Substitutions in an antibody Fv against an LptE family protein

The target was an LptE family protein from a candidate division KSB1 bacterium.

Target sequence: MPHIKTVAIPLFQDQTSEFGIKEELTDQVIDEFTRDNTLRITDRRSADSLLEGTIIRVDDRAGAFTSAEEVENIQIFITVKVKYQDLKKRKTIWEEEITQWGTFDPAEGPESRQNGIEEAVEKIASEILNKSVSGW

Starting Fv, numbered sequentially along each chain: VH: EVQLLESGGGLVQPGGSLRLSCAVSGISVLSAMINWVRQAPGKGLEWIGIIRVFGTTTYATWAKGRFTISRDNSKNTVYLQMNSLRAEDTAVYYCAREGFVGDDLPAIDLWGQGTLVTVSS VL: DIQMTQSPSSVSASVGDRVTITCQSSPSNVNITLSWYQQKPGKAPKLLIYEASRLYSGVPSRFSGSGSGTDFTLTISSLQPEDFATYYCGGLDLLTYRTTFGGGTKVEIK

The predicted pose of the binder on its target:
């Protein structure tokens, strides 16, 4: 899309009871776009396009067992509703729900869940970038 | 309410090392971007570096190699490790949050009170 | 690294005066977002303006910001006694997340 040179990426919304995920996801999405460098990040007032998202679900689930041991990994699934809009032509480029997961071992301590969150968030951010700049 | 409180400043001899702490309350350090900024007596603000939400650090060119930013999420604290200190490193050191102000681009929206580091023999 | 050139270095003014402070970023090809800060002696800085022209919560409307690209201006439309302070611009490089502050402008009572 030759007329789209800039993107606004406001802070994602969070409909869950989780704390910190929206900031982490937003920062990761911004980092993906800046490292890709196809689109310059700017504020909403001057952007050609707008990327908005909402975290709608965070689910902890029992993970796959290893073949050798009774090791219980927990999978944390994060679902985000994302909309990417062309602000100049006033139309939606794409709108999707994206679900990704990370794993953590609760035996590694109370902060191990954060590793699963980080893994899921990185995958969501990568998918958002790919859908936004694919075929450019 | 989010608050930042620096500590660990004091008198240190040239060539010495010092670690400053930035205690964060009201939010998780894993949800925050934290800058370190210093101000020599009677001088302007000088940016040192930032730790981003996902943990990546970036430094001013002059600070790279001598200064290191880290965090400890179990203590909800960001650190500034300063090595090979010199007289020109004498300053008040601030930690400062880079927030998503107005749900748009980030800006430094919250500053700690600062901690004084004096490098003198 | 971005450079931020701020001028003037000081201004002597009276209550009610209009005060204008400028910042210029270089090089011109860097994607930045600009903020303005106020600092009183012995205190930490405070955010006044972000995204060049957006007023931070609780900041009086006599403060305004303008500019884009490389040239930015902070204006105090009618100086009040509490506005005697040092003002800094800060440019955030959106590619690298490096910040550079301007040299500061001391606003003094005439």
């Amino acid at each position: 899309m030759p007329h789209i040179k800039t993107v606004a990426i406001p802070l994602f919304q969070d409909q869950t009871s989780e704390f910190g995920i929206k900031e982490e996801l937003t920062d990761q999405v911004i980092d993906e776009f800046t490292r890709d460098n196809t689109l310059r990040i700017t504020d909403r007032r001057s952007a050609d396009s707008l990327l908005e998202g909402t975290i709608i679900r965070v689910d902890d689930r029992a993970g796959a067992f290893t073949s050798a041991e009774e090791v219980e990994n927990i999978q944390i699934f994060i679902t985000v509703k994302v909309k990417y809009q062309d602000l100049k032509k006033r139309k939606t480029i794409w709108e999707e729900e994206i679900t990704q997961w990370g794993t953590f071992d609760p035996a590694e301590g109370p902060e191990s869940r954060q590793n699963g969150i980080e893994e899921a968030v990185e995958k969501i951010a990568s998918e958002i970038l790919n859908k936004s700049v694919s075929g450019w | 309410e989010v608050q930042l409180l620096e500590s660990g400043g004091g008198l240190v001899q040239p060539g010495g090392s010092l670690r400053l702490s930035c205690a964060v309350s009201g939010i998780s350090v894993l949800s925050a971007m934290i800058n370190w900024v210093r101000q020599a007596p009677g001088k302007g603000l000088e940016w040192i570096g930032i730790i981003r939400v996902f943990g990546t650090t970036t430094y001013a060119t002059w600070a790279k190699g001598r200064f290191t930013i880290s965090r400890d999420n179990s203590k909800n604290t960001v650190y500034l490790q300063m090595n090979s200190l010199r007289a020109e490193d004498t300053a008040v050191y601030y930690c400062a949050r880079e927030g998503f102000v107005g749900d748009d681009l980030p800006a430094i929206d919250l500053w700690g009170q600062g901690t004084l580091v004096t490098v003198s023999s | 690294d971005i450079q931020m050139t701020q001028s003037p270095s000081s201004v002597s003014a009276s209550v009610g005066d209009r005060v204008t402070i400028t910042c210029q970023s270089s090089p011109s090809n860097v994607n930045i977002t600009l903020s303005w800060y106020q600092q009183k002696p012995g205190k930490a800085p405070k955010l006044l303006i972000y995204e060049a022209s957006r007023l931070y919560s609780g900041v009086p409307s006599r403060f305004s910001g303008s500019g884009s690209g490389t040239d930015f201006t902070l204006t105090i439309s009618s100086l009040q006694p509490e506005d005697f302070a040092t003002y800094y611009c800060g440019g955030l490089d959106l590619l690298t997340y490096r910040t550079t502050f301007g040299g500061g402008t001391k606003v003094e009572i005439k």

Nothing was measured at the bench; all structures and effects on binding were computed predictions.

Our calculations indicated that VH F54->Y + VH D103->I strongly disfavored complex formation relative to the starting design. In CDR-H2, F54 had rested against target D27, Q28 and D31. Tyrosine stayed against D27 and Q28, reached target E118 and hydrogen-bonded to D31. In CDR-H3, isoleucine kept the main-chain hydrogen bond from position 103 to target L11. Burying a hydroxyl or replacing an acid with a branched hydrocarbon may have been costly, but the contacts did not single out either substitution. The starting Fv remained the working design.

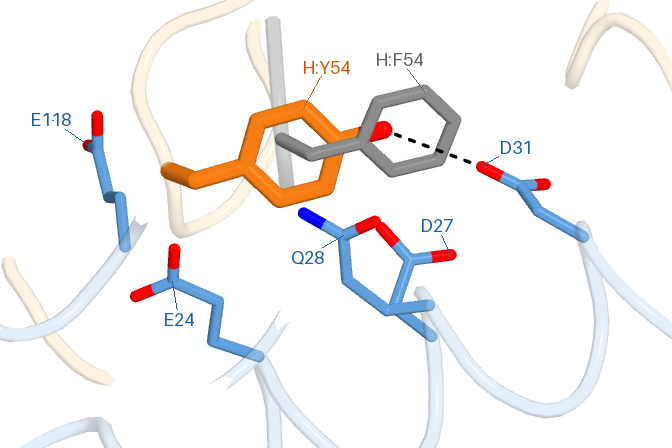
VH F54->Y near target E24, D27, Q28, D31 and E118, with the old side chain in gray, the new one in orange and target residues in blue. In every panel, a dashed line is a polar contact in that particular model; the text follows the consensus of the predictions, so the two can differ.

The VH S28->T + VL L95->R variant showed improved predicted binding. In CDR-H1, S28 had made no lasting contact, whereas threonine, with its extra methyl group, met target F19. In CDR-L3, arginine lay against target T34 as leucine had. Nearby VH residues also rearranged: S31 hydrogen-bonded to the backbone of target G20, while V53 and F54 settled onto G20 and left target E24 and Q28, respectively. A closer fit to this target loop may have helped, though neither substitution was tested alone here. Both entered the working design.

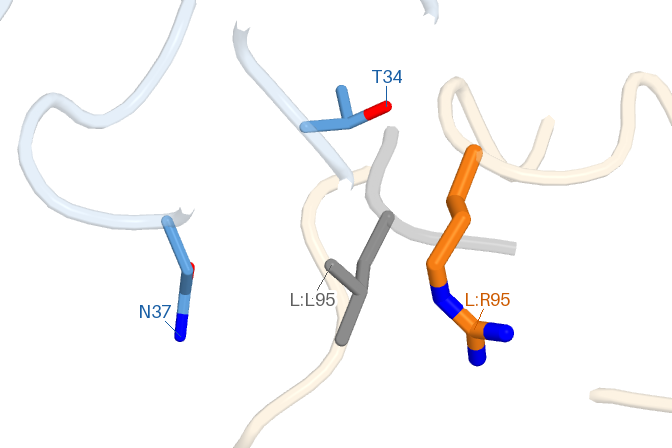
VL L95->R beside target T34 and N37.

What VL R54->N produced in the model was essentially unaltered binding. This CDR-L2 arginine had touched target R45, putting like charges close together. Asparagine kept the contact, removed the repulsion and added a hydrogen bond, but elsewhere VH R52 lost its salt bridge to target D31. The gain and loss may have cancelled, and the substitution was not kept.

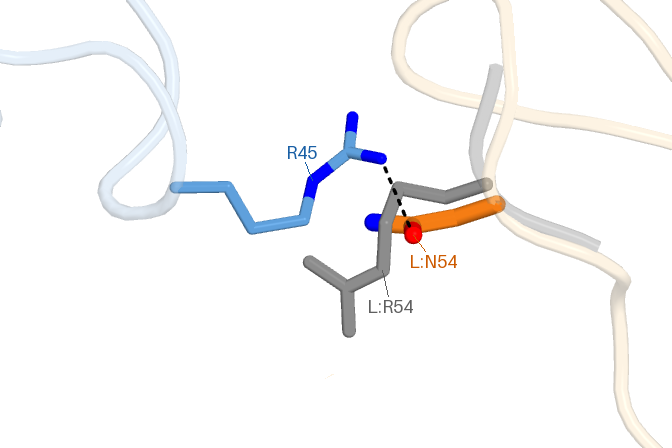
VL R54->N beside target R45.

Introducing VH R52->P sharply decreased the binder's predicted affinity. From CDR-H2, arginine had formed salt bridges with D27 and D31, which lay a turn apart on a target helix. With proline, the complex could not be modelled reliably, so its contacts were unknown. Proline removed the positive charge and restricted the backbone, and either effect could have been responsible. R52 stayed.

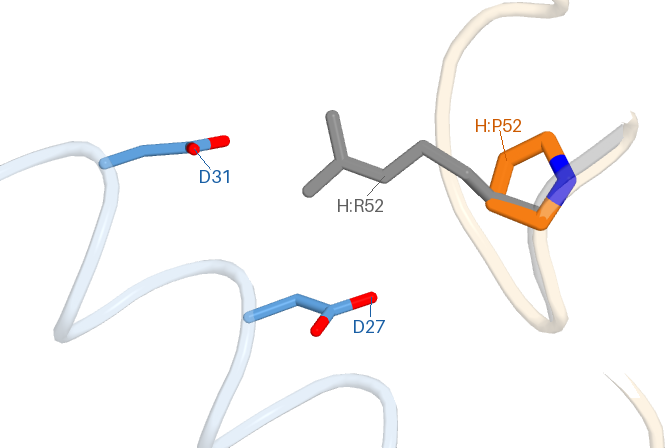
VH R52->P laid onto the working design's pose, with target D27 and D31.

The VL R54->K variant was predicted to leave the Fv less able to bind the target. Lysine, like arginine, sat against target R45 and shared its charge. Elsewhere, VH S31 lost its hydrogen bond to target G20, and VH D104 lost both its contact with target D43 and its hydrogen bond to the backbone of target R44. These indirect losses offered a likelier explanation than the local chemistry, and arginine was retained.

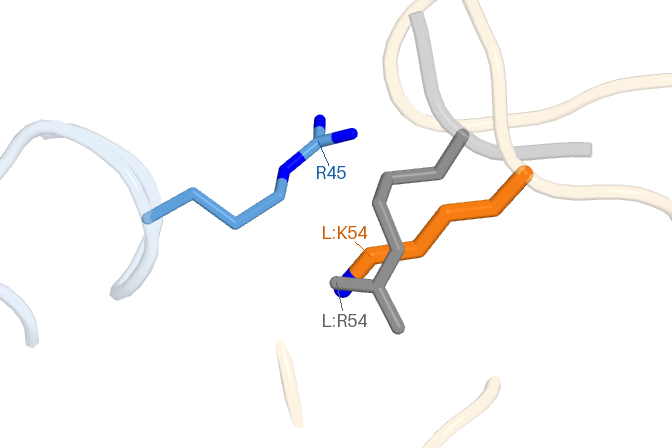
VL R54->K next to target R45.

Modelled in complex with the target, VL E51->S + VL L94->Y appeared to be a much weaker binder. In CDR-L2, serine removed a negative charge near target D43 but also gave up most of glutamate's contact with it. In CDR-L3, tyrosine kept leucine's contact with target I41 and extended to target I30. Meanwhile, the hydrogen bonds from VL N31 to target I41 and from VH S31 to target G20 disappeared, as did the salt bridge from VH R52 to target D31. Either the gap left by serine or the bulk of tyrosine could have disturbed the fit. Neither was adopted.

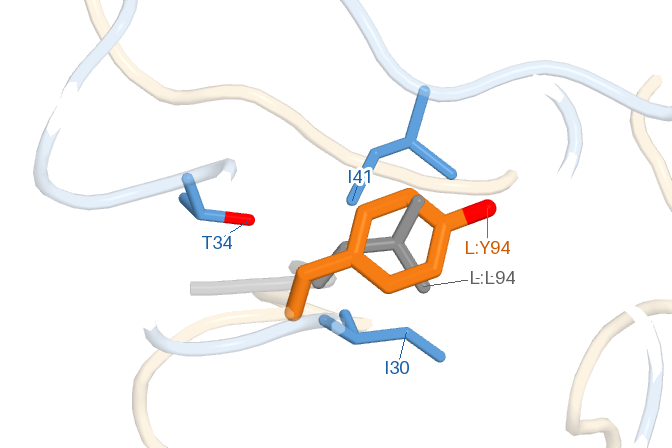
VL L94->Y among target I30, T34 and I41.

The calculations indicated that VH L30->G disfavored complex formation. This CDR-H1 leucine had only grazed target F19 and G20, and glycine made no persistent contact. However, VH S31, V53 and F54 all lost their hold on target G20, with V53 shifting toward target E24 and D27, and F54 toward target Q28. Leucine may therefore have supported a loop shape that flexible glycine could not maintain. The working design kept L30.

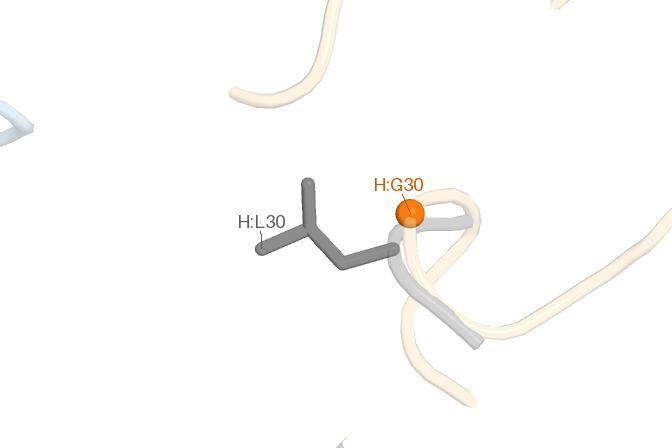
VH L30->G, with the earlier binder laid onto the new pose and no target residue close enough to draw.

The VH L105->I variant showed greatly reduced binding in the model. Leucine in CDR-H3 had nestled against target T42 and D43, while isoleucine only brushed these residues and target I41. Neighboring VH D104 lost its contacts with target D43 and R44, and VH S31 lost its bond to target G20. Because the two side chains are isomers, the likely cause was shape: branching next to the backbone seemed to fit this site poorly. Leucine stayed.

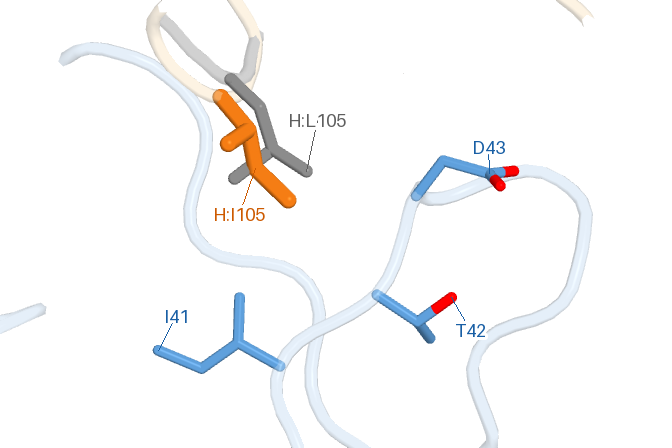
VH L105->I near target I41, T42 and D43.

What VL Y97->K produced was tighter predicted binding. The CDR-L3 tyrosine had touched target D27 and hydrogen-bonded to it. Lysine instead formed salt bridges with target D27 and D31, the same acidic patch engaged by VH R52. A flexible, positively charged side chain probably complemented these carboxylates better than a neutral ring did. K97 was carried into the working design.

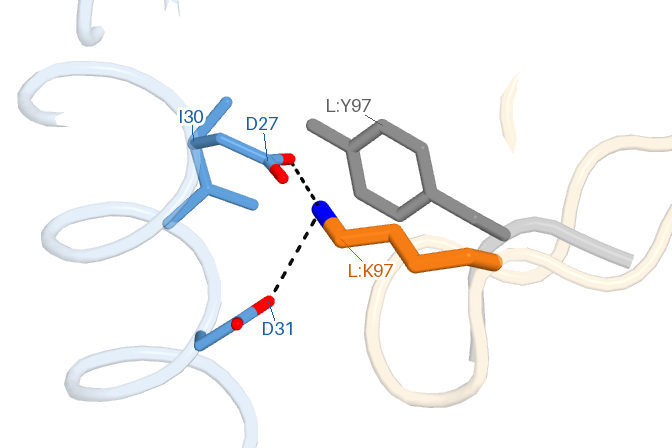
VL Y97->K with target D27, I30 and D31.

Introducing VH D103->E left the computed affinity about the same. Glutamate preserved the main-chain hydrogen bond to target L11 and added a hydrogen bond to target Q13. Polar groups must give up water to pair with each other, which may explain why the added bond brought no clear benefit. D103 was retained.

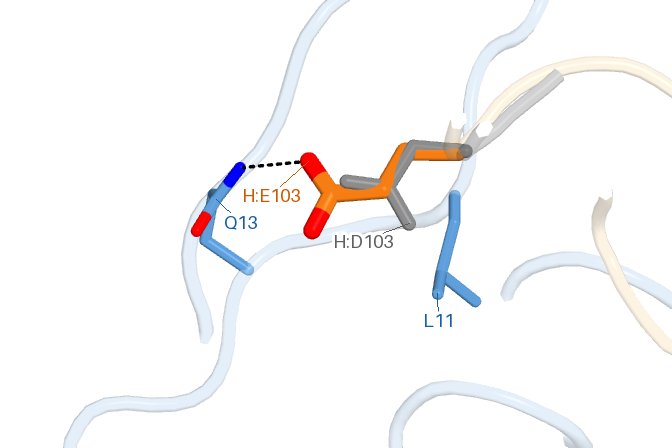
VH D103->E beside target L11 and Q13.

The VH L105->R variant was predicted to be less able to bind the target. Arginine exchanged leucine's snug contact with target T42 and D43 for hydrogen bonds to the backbone of target I9 and T42. VH D104 again came away from target D43 and R44, and VL N31 no longer lay against target I41. The new polar bonds apparently did not repay the loss of fit, and the substitution was dropped.

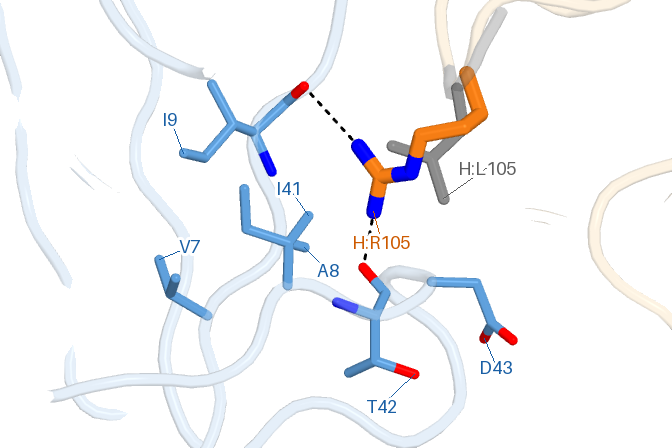
VH L105->R amid target V7, A8, I9, I41, T42 and D43.

In the modelled complex, VL I32->E seemed no different as a binder. The CDR-L1 isoleucine had made only glancing contact with target R40, whereas glutamate formed a salt bridge with it and leaned on target T42. The richer contacts did not explain the neutral result, although the cost of desolvating the charges may have offset them. The working design kept I32.

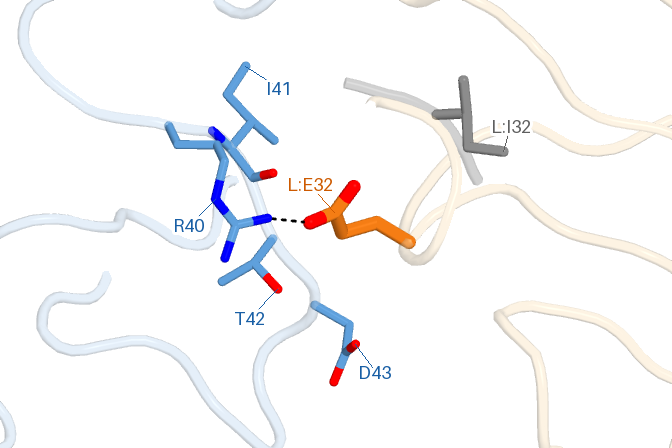
VL I32->E near target R40, I41, T42 and D43, with the earlier binder laid onto the new pose.

Our calculations indicated that VH L105->P + VL R95->L strongly disfavored complex formation. Proline lost the contact that L105 had made with target T42 and D43. The restored VL leucine still met target T34 and also touched target R35. Although VH L30 gained contact with target F19, VH D103 lost its main-chain bond to target L11, VH F100 left target T26, and VH R52 lost its bridge to target D31. Distortion of CDR-H3 by proline would fit the other results at position 105, but the paired substitutions left that unproven. Neither was kept.

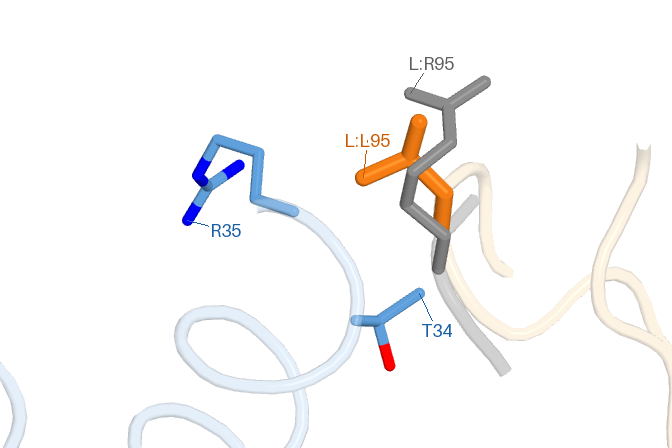
VL R95->L beside target T34 and R35.

The VL K97->R variant showed essentially unchanged predicted binding. Arginine reproduced lysine's salt bridges to target D27 and D31, while adding a hydrogen bond to the D27 backbone and close contact with D27 and target I30. The similar outcomes suggested that positive charge within reach of the acids mattered more than which side chain delivered it. Lysine remained.

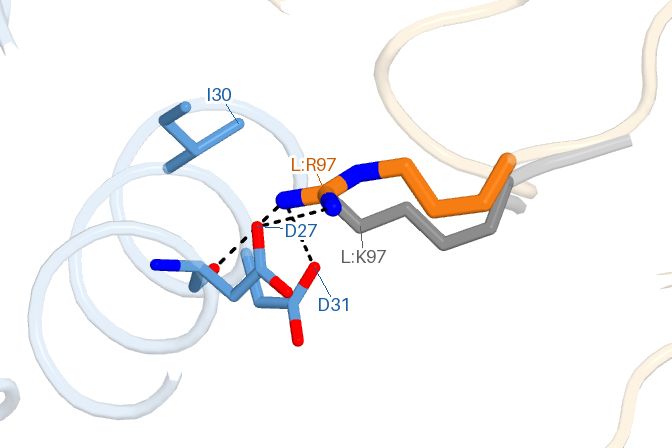
VL K97->R with target D27, I30 and D31.

What VH F100->Q + VL N31->Y produced was far weaker predicted binding. The CDR-H3 phenylalanine had spanned target L11, E23 and T26, but glutamine reached only L11. In CDR-L1, tyrosine spread over target I41, T42 and D43 without asparagine's hydrogen bond to the I41 backbone. The pose shifted: VH D104 left target D43, met target P10 and took over the main-chain bond to target L11 from VH D103. VH S31 also met target F19, and VH R52 lost its bridge to target D31. Either substitution could have removed an anchor, and both were discarded.

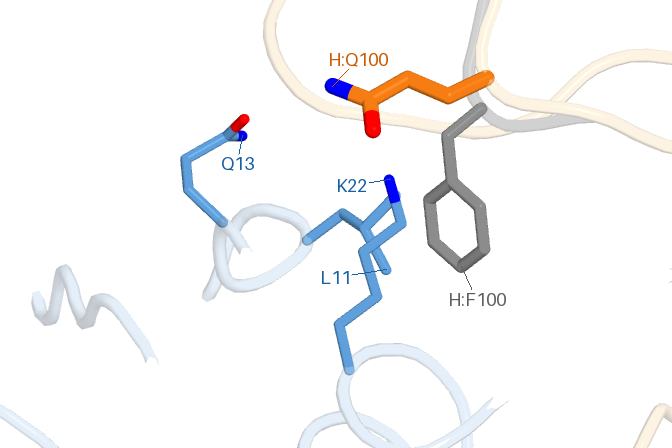
VH F100->Q near target L11, Q13 and K22, with the earlier binder laid onto the new pose.

Introducing VL R54->N again, now with VL K97 present, left the predicted affinity about the same. Asparagine once more stayed against target R45 and replaced the like-charge pairing with a hydrogen bond. This time no salt bridge was lost elsewhere, which weakened the earlier idea of cancelling effects and suggested that the exchange itself was worth little. R54 stayed.

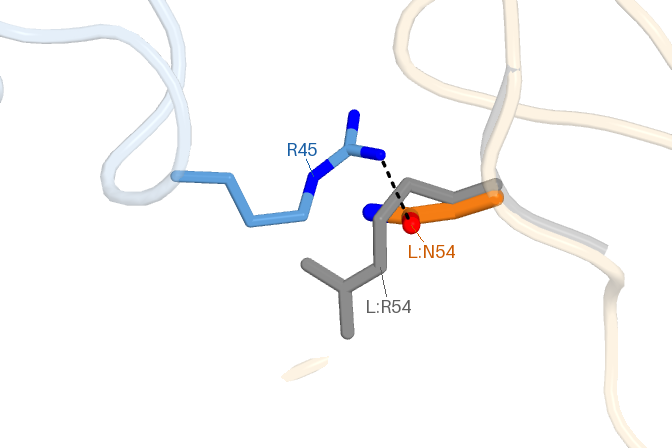
VL R54->N beside target R45, in the design carrying VL K97.

The best design overall carried VH S28->T + VL L95->R + VL Y97->K. It was predicted to bind far better than the starting Fv, and its interface was modelled with confidence.

Final design: VH: EVQLLESGGGLVQPGGSLRLSCAVSGITVLSAMINWVRQAPGKGLEWIGIIRVFGTTTYATWAKGRFTISRDNSKNTVYLQMNSLRAEDTAVYYCAREGFVGDDLPAIDLWGQGTLVTVSS VL: DIQMTQSPSSVSASVGDRVTITCQSSPSNVNITLSWYQQKPGKAPKLLIYEASRLYSGVPSRFSGSGSGTDFTLTISSLQPEDFATYYCGGLDLRTKRTTFGGGTKVEIK

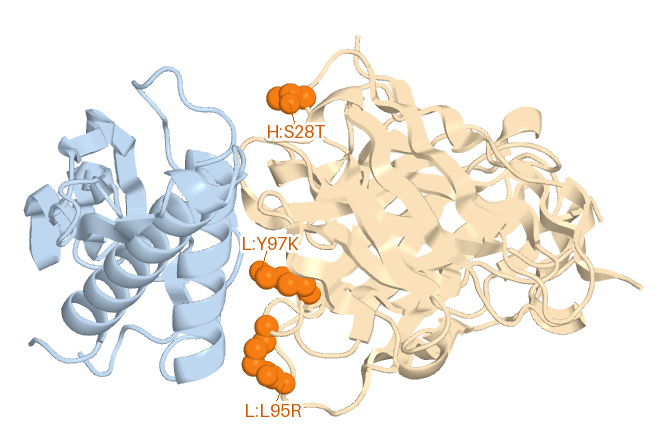
The whole final complex, with the target in pale blue, the binder in pale orange and the side chains that differ from the start as orange spheres.

Taken together, the predictions favored positive charge facing target D27 and D31, supplied by arginine at VH 52 and by lysine or arginine at VL 97. They also favored leucine at VH 105 against target T42 and D43, where even isoleucine fared much worse. VH T28, against target F19, and VL R95, against target T34, were beneficial as a pair, and VH L30 was preferable to glycine despite its marginal contact.

The rest of the modelled interface included the aromatic ring of VH F100 over target L11, E23 and T26, and that of VH F54, which ended up among target G20, I21, E24, Q114, I117 and E118. VH D103, VH D104 and VL N31 hydrogen-bonded to the target backbone at L11, R44 and I41, respectively, while VL L94 touched target I41 and VL E51 touched target D43. The case for keeping VH F54 and F100 and VL N31, E51 and L94 came only from paired substitutions, so it was less certain.

The predictions argued against proline at VH 52, against the replacements tried at VH 105, and against lysine at VL 54. Extra polar bonds to target Q13, R40 or R45 earned no clear gain. What they favored was a binder that complemented the acidic helix while preserving its fit to the neighboring target loops.